# Reading a nanobody interface, mutation by mutation

The nanobody studied here covers a helix, a neighboring strand and adjoining loops on a translational machinery protein from Polyangium. All structures and binding outcomes are computed predictions, with no experimental measurements behind them.

Target sequence: MNTRHAVVWLDHNEAHIFHLTPESYAGEVIKSPHAHTKLHRKAGPTASSGHAGEDQHYYHDVAEHLAGTEEILVVGPANAKIEFVRHLENHHHDLKSRVVAVETLDHPTDKEIAAHARTFFKREGTL

Starting nanobody: QVQLQESGGGLVQPGGSLRLSCAASGTIKSTSLLGWYRQAPGKERELVASILDDRDTEYAESVEGRFTISRDNVKNTLYLQMNSLKPEDTAMYYCRDQIRDSWGQGTQVTVSS

Predicted complex (target, then binder):
């Protein structure tokens, strides 16, 4: 049986999901319904951590589009990737166990995301 | 498999500081999301701080500004610097590789006058 592989690149505004095969990929984009909402911030290391309610809906949506995946690579430019993994830990335990790595990847094209993931999974011997 | 071992816990007065260390038996990869957790008596284990790639960090609101997570890839060690300690910080502290789901044995931190 072929292992089902996916990569998700995400920031706080959108997620790009690619389900990989050896020869091709199928991609989809999920938008945050509350993108660009600004929070009031205090100076220094006590800056607000709040996006909880809005981010939970967004991350839930992303998780639903990864259902059935056996190995997941999570990438992104900033902290949304970490927040997403935490969301999986708290709400989607089966998917969380399928995350095999988290990596920083700044502003790639869709083709670059898929190629990066294909290289990662081939190097790990699972694609 | 990576084995994790915490150290640096102890008894400290309110307002004091401690530095926890977590030694790993293997190379800590930059793709590992590492974290410190704590569990106080009668409470659920909670995340204290996470770090990816020695720079992307996340903190629990209750410790932000007082605790600093860091890692040393040469020494294969994860750290938690805890400043301005409060009695509410009393707990068993654990390090974790959040991707491989590997845990250390824990080190006790007690903040008491």
């Amino acid at each position: 049986m072929n292992t089902r592989h996916a990569v998700v690149w995400l920031d706080h505004n959108e997620a790009h999901i690619f389900h990989l095969t050896p020869e091709s990929y199928a991609g989809e984009v999920i938008k945050s319904p509350h993108a660009h909402t600004k929070l009031h911030r205090k100076a220094g290391p006590t800056a607000s951590s709040g996006h909880a309610g809005e981010d939970q809906h967004y991350y839930h949506d992303v998780a639903e589009h990864l259902a059935g995946t056996e190995e997941i690579l999570v990438v992104g430019p900033a902290n949304a990737k970490i927040e997403f993994v935490r969301h999986l830990e708290n709400h989607h335990h089966d998917l969380k166990s399928r995350v095999v790595a988290v990596e920083t990847l700044d502003h790639p094209t869709d083709k670059e995301i898929a190629a990066h993931a294909r290289t990662f999974f081939k190097r790990e011997g699972t694609l | 498999q990576v084995q994790l071992q915490e150290s640096g816990g102890g008894l400290v007065q309110p307002g004091g500081s401690l530095r926890l260390s977590c030694a790993a038996s293997g190379t800590i990869k930059s793709t590992s999301l590492l974290g410190w957790y704590r569990q106080a008596p009668g409470k659920e284990r909670e995340l204290v701080a996470s770090i990816l790639d020695d720079r992307d960090t996340e903190y629990a609101e209750s410790v932000e500004g007082r605790f600093t997570i860091s890692r040393d890839n040469v020494k294969n060690t994860l750290y938690l610097q805890m400043n301005s300690l409060k009695p509410e910080d009393t707990a068993m502290y654990y390090c974790r590789d959040q991707i491989r789901d590997s845990w250390g044995q824990g080190t006790q931190v007690t903040v008491s006058s």

Residues are numbered sequentially along each chain, not by an antibody scheme. The covered helix includes target I82, V85 and R86, and the strand runs from A101 to T104. Every mutation is in the binder and is made on the reference, meaning the best design so far.

## Trial 1: S30A

Binder S30, in CDR1, only grazes target V102. Which is predicted to bind more tightly, the S30A variant or the reference?

Result: Neither; they look equivalent, and the reference stays. A30 makes no lasting target contact, so the serine hydroxyl probably contributes little.

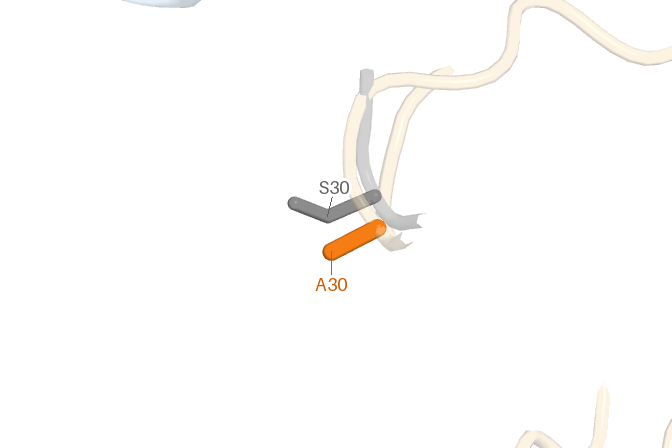
S30A, with no target residue near enough to draw; close-ups show the old side chain in gray, the new one in orange and target residues in blue. Throughout, dashed lines are the polar contacts of just the one model drawn; the text goes by what most predictions agree on, which may be fewer bonds.

## Trial 2: T57L

Binder T57, in CDR2, hydrogen-bonds through its backbone to target N79. Does T57L leave the target more firmly bound?

Result: Yes, more firmly in the prediction, and T57L is carried forward. L57 keeps the backbone bond, while binder I99 loses its packing on target V102. These contacts do not explain the gain.

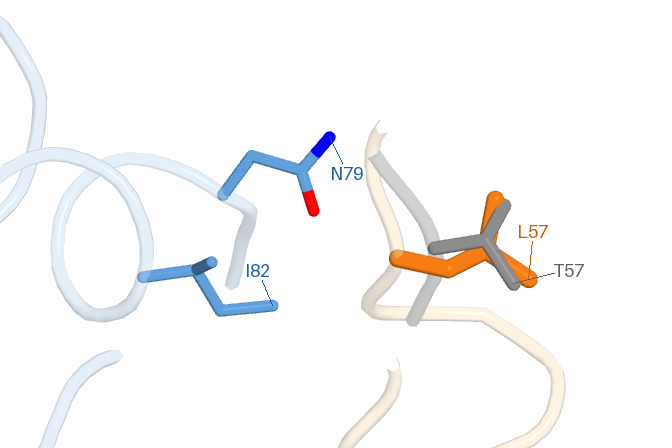
T57L beside target N79 and I82.

## Trial 3: T31Y

Binder T31, in CDR1, rests on target A101 and E103 and shares a backbone-to-backbone hydrogen bond with V102. Does T31Y damage the interface?

Result: No, predicted binding holds, and the reference stays. Y31 keeps those contacts, reaches target F120 and E124, and hydrogen-bonds to E124. Binder R55 also gains a salt bridge with target D106. The extra contacts may be too peripheral to matter.

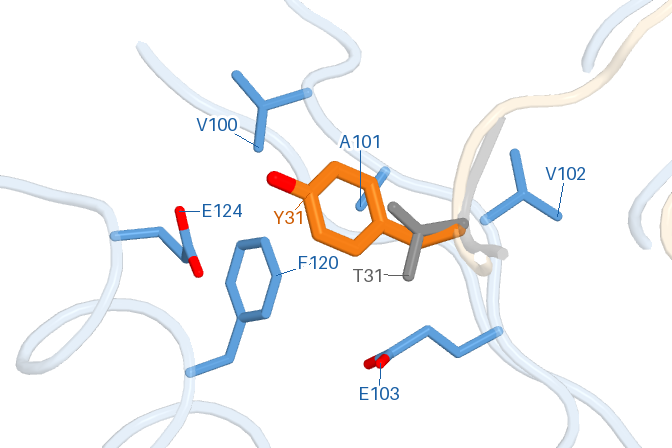
T31Y with target V100 to E103, F120 and E124.

## Trial 4: D53L+Y59G

In CDR2, binder D53 hydrogen-bonds to target T104, and Y59 brushes target T46. Does D53L+Y59G help, hurt or make no difference?

Result: It hurts predicted binding badly and is dropped. The complex cannot be modelled with confidence, so the new contacts are unknown. Leucine cannot make the side-chain hydrogen bond, and glycine may loosen the binder's fold; either could be responsible.

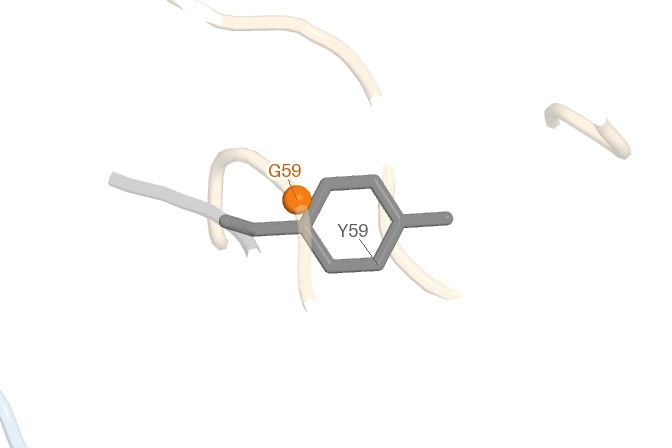
Y59G, with no target residue close enough to draw.

## Trial 5: Q98I

Binder Q98, in CDR3, makes a backbone hydrogen bond to target K96. Does Q98I reduce the binder's hold?

Result: No, the predicted hold becomes firmer, and Q98I joins T57L in the reference. The backbone bond persists, and binder I99 packs on target V102 again. Isoleucine may steady CDR3 against this nonpolar patch.

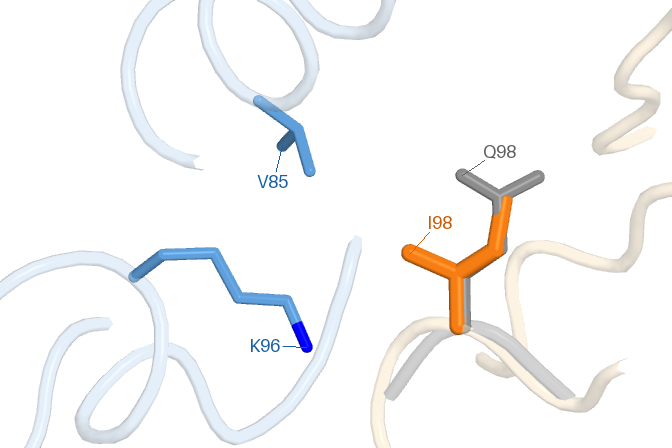
Q98I near target V85 and K96.

## Trial 6: L57I+I98Y

Binder L57 and I98 make backbone hydrogen bonds to target N79 and K96, respectively. Is L57I+I98Y worth synthesizing for tighter binding?

Result: No, it is predicted to bind far worse and is set aside. I57 hardly reaches N79. Y98 keeps its bond and packs on target V85 and E89, but binder E58 and D101 now sit near the like charges of target E83 and E89. Binder I99 also leaves target V102. The pair may shift the binder unfavorably, though neither mutation can be singled out.

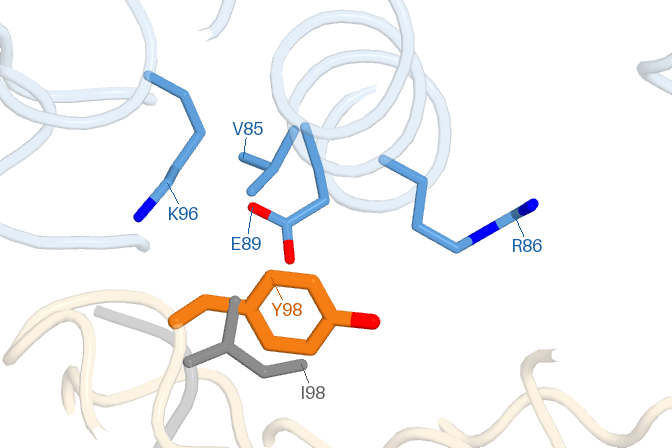
I98Y with target V85, R86, E89 and K96.

## Trial 7: L33N+D101S

Binder L33, in CDR1, packs against target I82 and V85, while binder D101, in CDR3, just skims target K96. Which binds more tightly, L33N+D101S or the reference?

Result: The reference, by a wide predicted margin, so it stays. The variant yields no reliable bound structure. Placing polar asparagine against nonpolar helix residues is a plausible cause, but D101S may contribute.

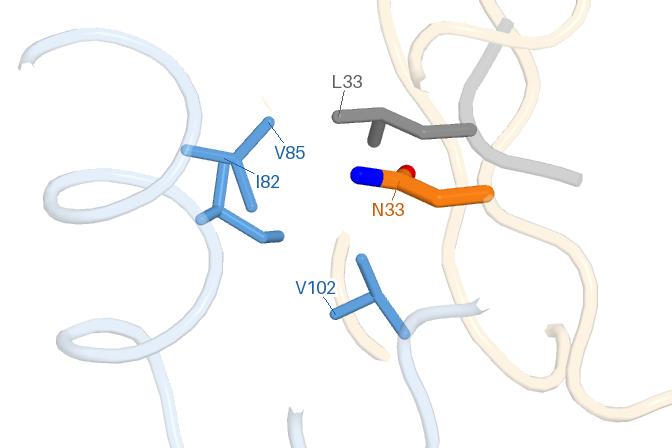
L33N facing target I82, V85 and V102.

## Trial 8: L57F+I98A

Binder L57 and I98 again supply backbone bonds to target N79 and K96. Is the target held more firmly with L57F+I98A?

Result: No, less firmly in the prediction, and the pair is dropped. Both bonds survive, so the contacts leave the loss unexplained. Side-chain shape probably matters at one or both positions, even where the hydrogen bond comes from the backbone.

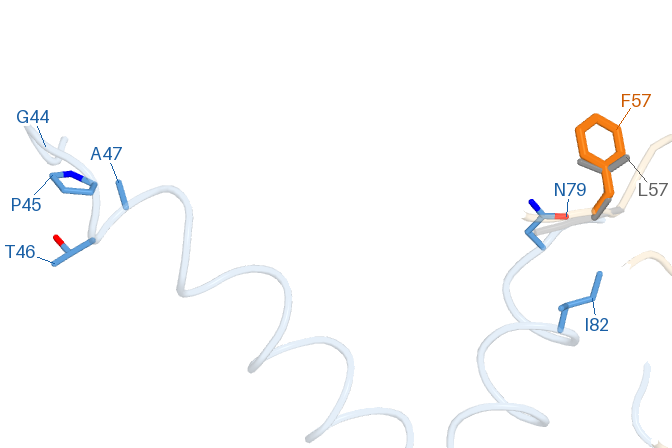
L57F with target G44 to A47, N79 and I82.

## Trial 9: I99L

Binder I99, in CDR3, lies against target V99, V100 and V102. Would I99L harm the interface?

Result: No, binding is expected to hold, and the reference keeps I99. L99 touches target V99 and V102 and trades V100 for A101. This nonpolar patch seems to accept either isomer.

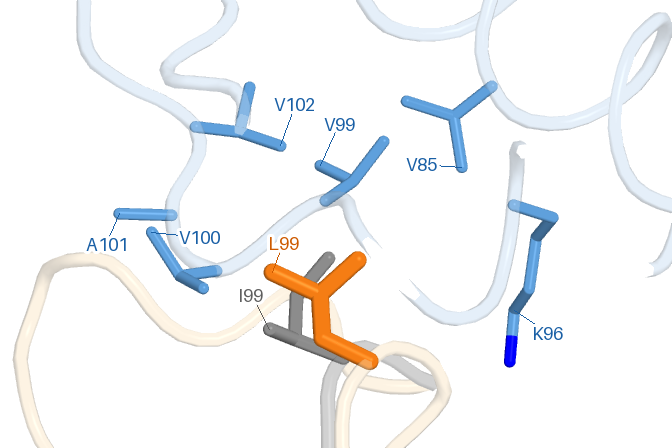
I99L with target V85, K96 and V99 to V102.

## Trial 10: S50I+D53N

In CDR2, binder S50 makes only glancing contact with target I82, and D53 hydrogen-bonds to target T104. How does S50I+D53N rate: helpful, harmful or neutral?

Result: It helps predicted binding, and both mutations enter the reference. I50 packs on target I82 and R86, binder L47 also settles on R86, and N53 keeps the T104 bond. Binder E58 moves near the like charge of target E83. Fuller packing on the helix may outweigh that repulsion, but the two mutations share the credit.

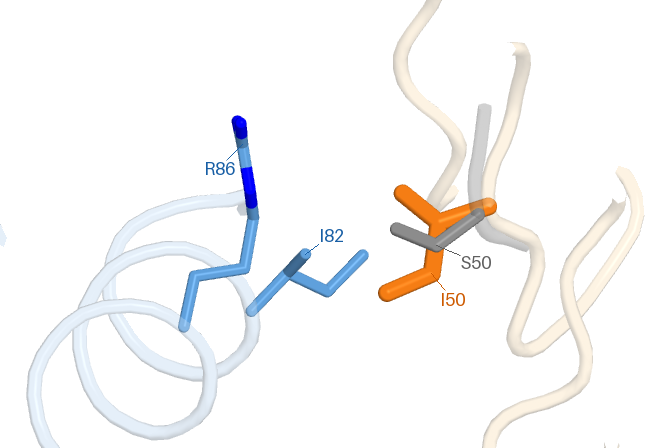
S50I beside target I82 and R86.

## Trial 11: L52W+D56F

In CDR2, binder L52 packs on target K81, V102 and E103. Binder D56 forms a salt bridge with target K81 and a hydrogen bond to T104. Does L52W+D56F weaken the hold?

Result: Yes, the predicted hold is greatly reduced, and the reference stays. W52 touches target K81 and I82, and F56 lies on N79 and I82, without the aspartate's polar bonds. Binder T31 loses its backbone bond to target V102, and binder K29 its salt bridge with target E124. The rings probably pry the binder off the strand.

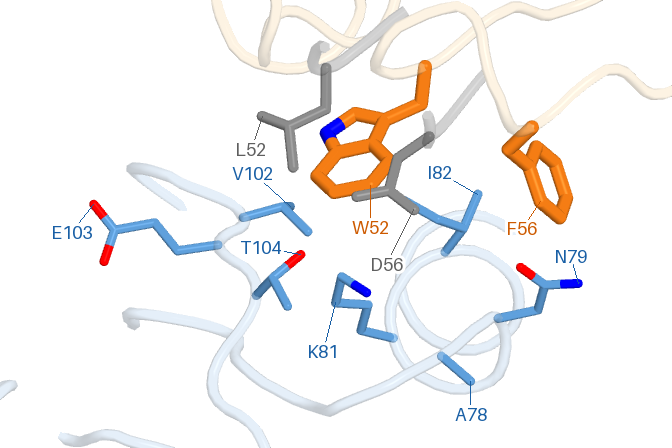
L52W+D56F with target A78, N79, K81, I82 and V102 to T104.

## Trial 12: N53F

Binder N53 hydrogen-bonds to target T104. If tighter binding is the goal, is N53F worth making?

Result: No, it is expected to bind much worse and is dropped. F53 finds no stable target contact. This lone mutation suggests that the position needs a small hydrogen-bonding side chain, which fits the outcome of D53L+Y59G too.

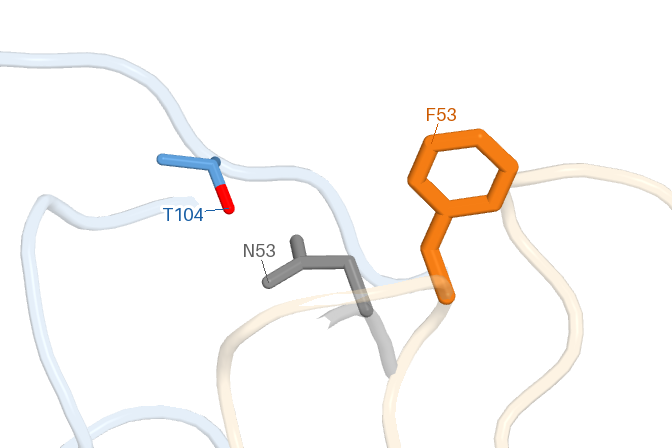
N53F near target T104.

## Trial 13: T31F

Binder T31 still packs on target A101 and E103, with its backbone bonded to V102. Which binds more tightly, T31F or the reference?

Result: Neither; the predictions are about equal, and T31 stays. F31 keeps these contacts and reaches target F120 and E124, as tyrosine did. There appears to be room for a ring here, but little reward, with or without a hydroxyl.

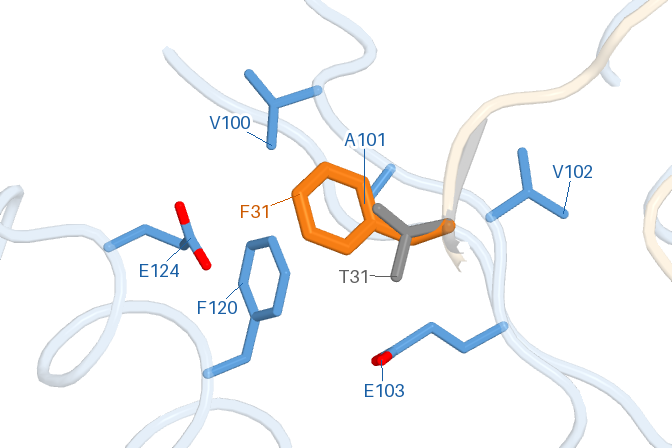
T31F with target V100 to E103, F120 and E124.

## Trial 14: T31D+I50W

Binder T31 sits on the target strand at A101 to E103, and binder I50 on the helix at I82 and R86. Does T31D+I50W secure the target more firmly?

Result: No, far less firmly in the model, so the reference stays. D31 keeps the backbone bond but brings a negative charge near target E103. W50 adds contact with target V85, while binder L52 loses target K81. Repulsion, crowding or both may be responsible.

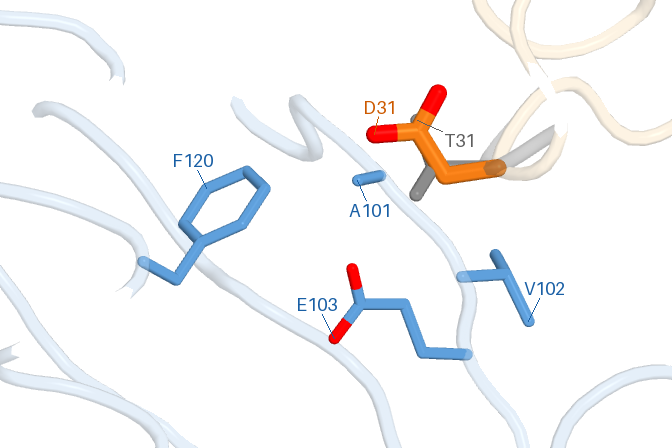
T31D with target A101, V102, E103 and F120.

## Trial 15: L33W

Binder L33 nestles against target I82 and V85. Is L33W damaging to the interface?

Result: Yes, predicted binding suffers greatly, and L33 stays. W33 keeps those contacts and adds target V102. However, binder T31 and L57 lose their backbone bonds to target V102 and N79, and binder L52 comes off target K81. Tryptophan probably acts as a wedge. Together with the L33N variant, this suggests a need for both moderate size and nonpolar character.

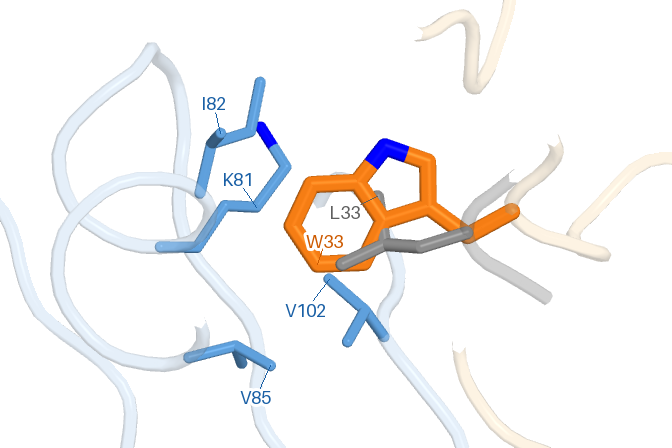
L33W with target K81, I82, V85 and V102.

## Trial 16: R100N

Binder R100, in CDR3, scarcely touches target V100. Is R100N helpful, harmful or neutral?

Result: Neutral in the prediction, and it is not kept. N100 has no persistent target contact, so the arginine's length and charge seem dispensable.

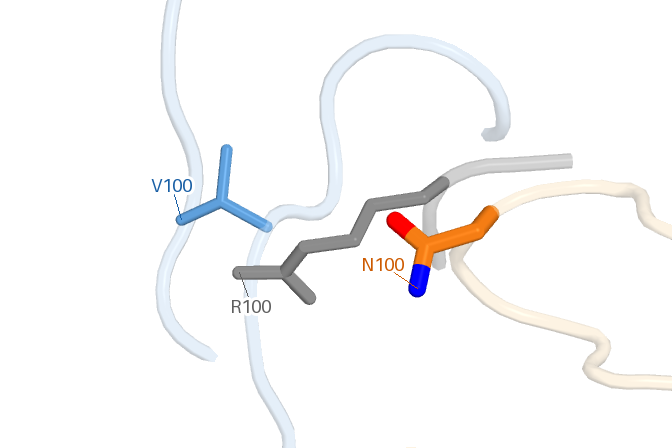
R100N near target V100.

## Trial 17: R100K

Binder R100 remains in faint contact with target V100. Does R100K loosen the binder's hold?

Result: No, the predicted hold is unaffected, and the reference stays. K100 also makes no steady contact. With or without a positive charge, this position seems to contribute little.

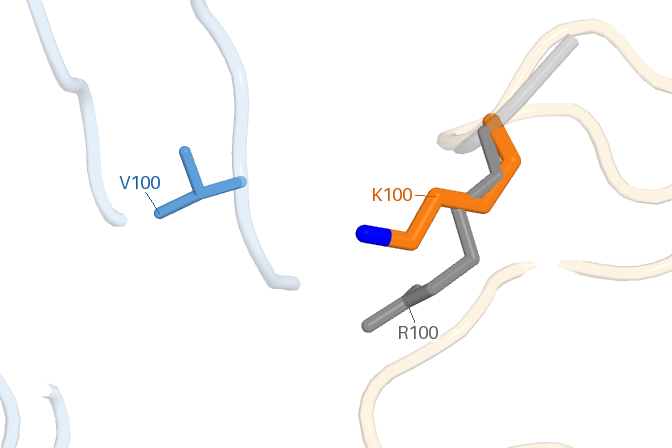
R100K near target V100.

## Trial 18: L52Y+N53I

Binder L52 packs on target K81, V102 and E103, and binder N53 hydrogen-bonds to target T104. Would L52Y+N53I be worth synthesizing for a tighter binder?

Result: No, it is predicted to bind far worse and is dropped. Y52 packs on target K81, I82 and V102 and hydrogen-bonds to the T104 backbone. But I53 has no lasting contact, and binder T31 loses its bond to target V102. Both mutations are suspects: the nonpolar residue at 53 echoes N53F, and the ring at 52 echoes L52W+D56F.

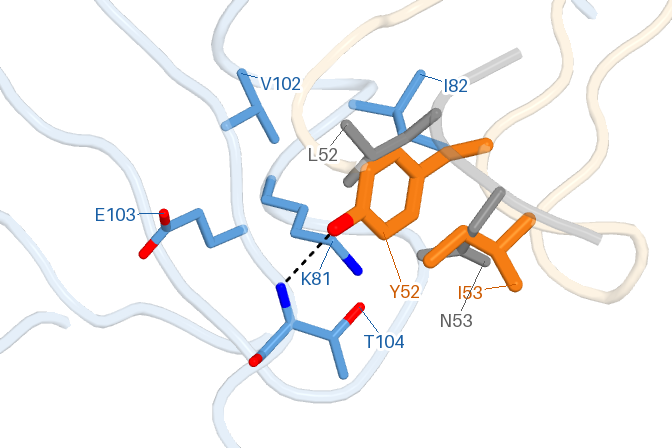
L52Y+N53I with target K81, I82 and V102 to T104.

## The design and its target

The best design carries S50I+D53N+T57L+Q98I. It is predicted to bind far better than the starting nanobody, and its interface is modelled with confidence.

Final sequence: QVQLQESGGGLVQPGGSLRLSCAASGTIKSTSLLGWYRQAPGKERELVAIILNDRDLEYAESVEGRFTISRDNVKNTLYLQMNSLKPEDTAMYYCRDIIRDSWGQGTQVTVSS

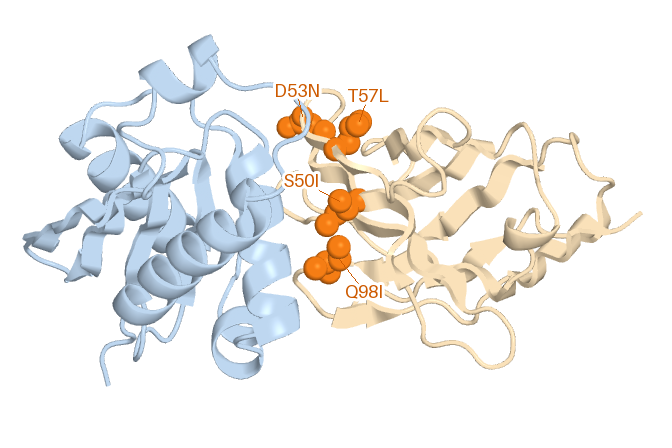
The final complex, with the target in pale blue, the binder in pale orange and side chains that differ from the start as orange spheres.

The predictions favor medium-sized aliphatic side chains over the target's helix and strand. Binder L33, L47 and I50 cover target I82, V85 and R86, while binder L52 spans target K81, V102 and E103. Binder 99 can be isoleucine or leucine. Leucine at binder 57 and isoleucine at 98 each improve predicted binding while keeping backbone bonds to target N79 and K96.

Polar contacts surround this packing. Binder 53 favors asparagine or aspartate, hydrogen-bonded to target T104. The final model also has salt bridges from binder K29, D56, E58 and R96 to target E124, K81, R86 and E89, respectively, though none is tested alone. The backbone bond from binder 31 to target V102 looks worth preserving, since every variant seen to lose it fares far worse.

The predictions argue most clearly against tryptophan at binder 33 and a bulky nonpolar residue at 53. Paired mutations also cast doubt on aromatic rings at 50, 52, 56, 57 and 98, asparagine at 33, and a negative charge at 31. The substitutions tried at 30 and 100, like the rings at 31, change little. Against this target, the predictions favor side chains that fit without disturbing the hydrogen bonds around them.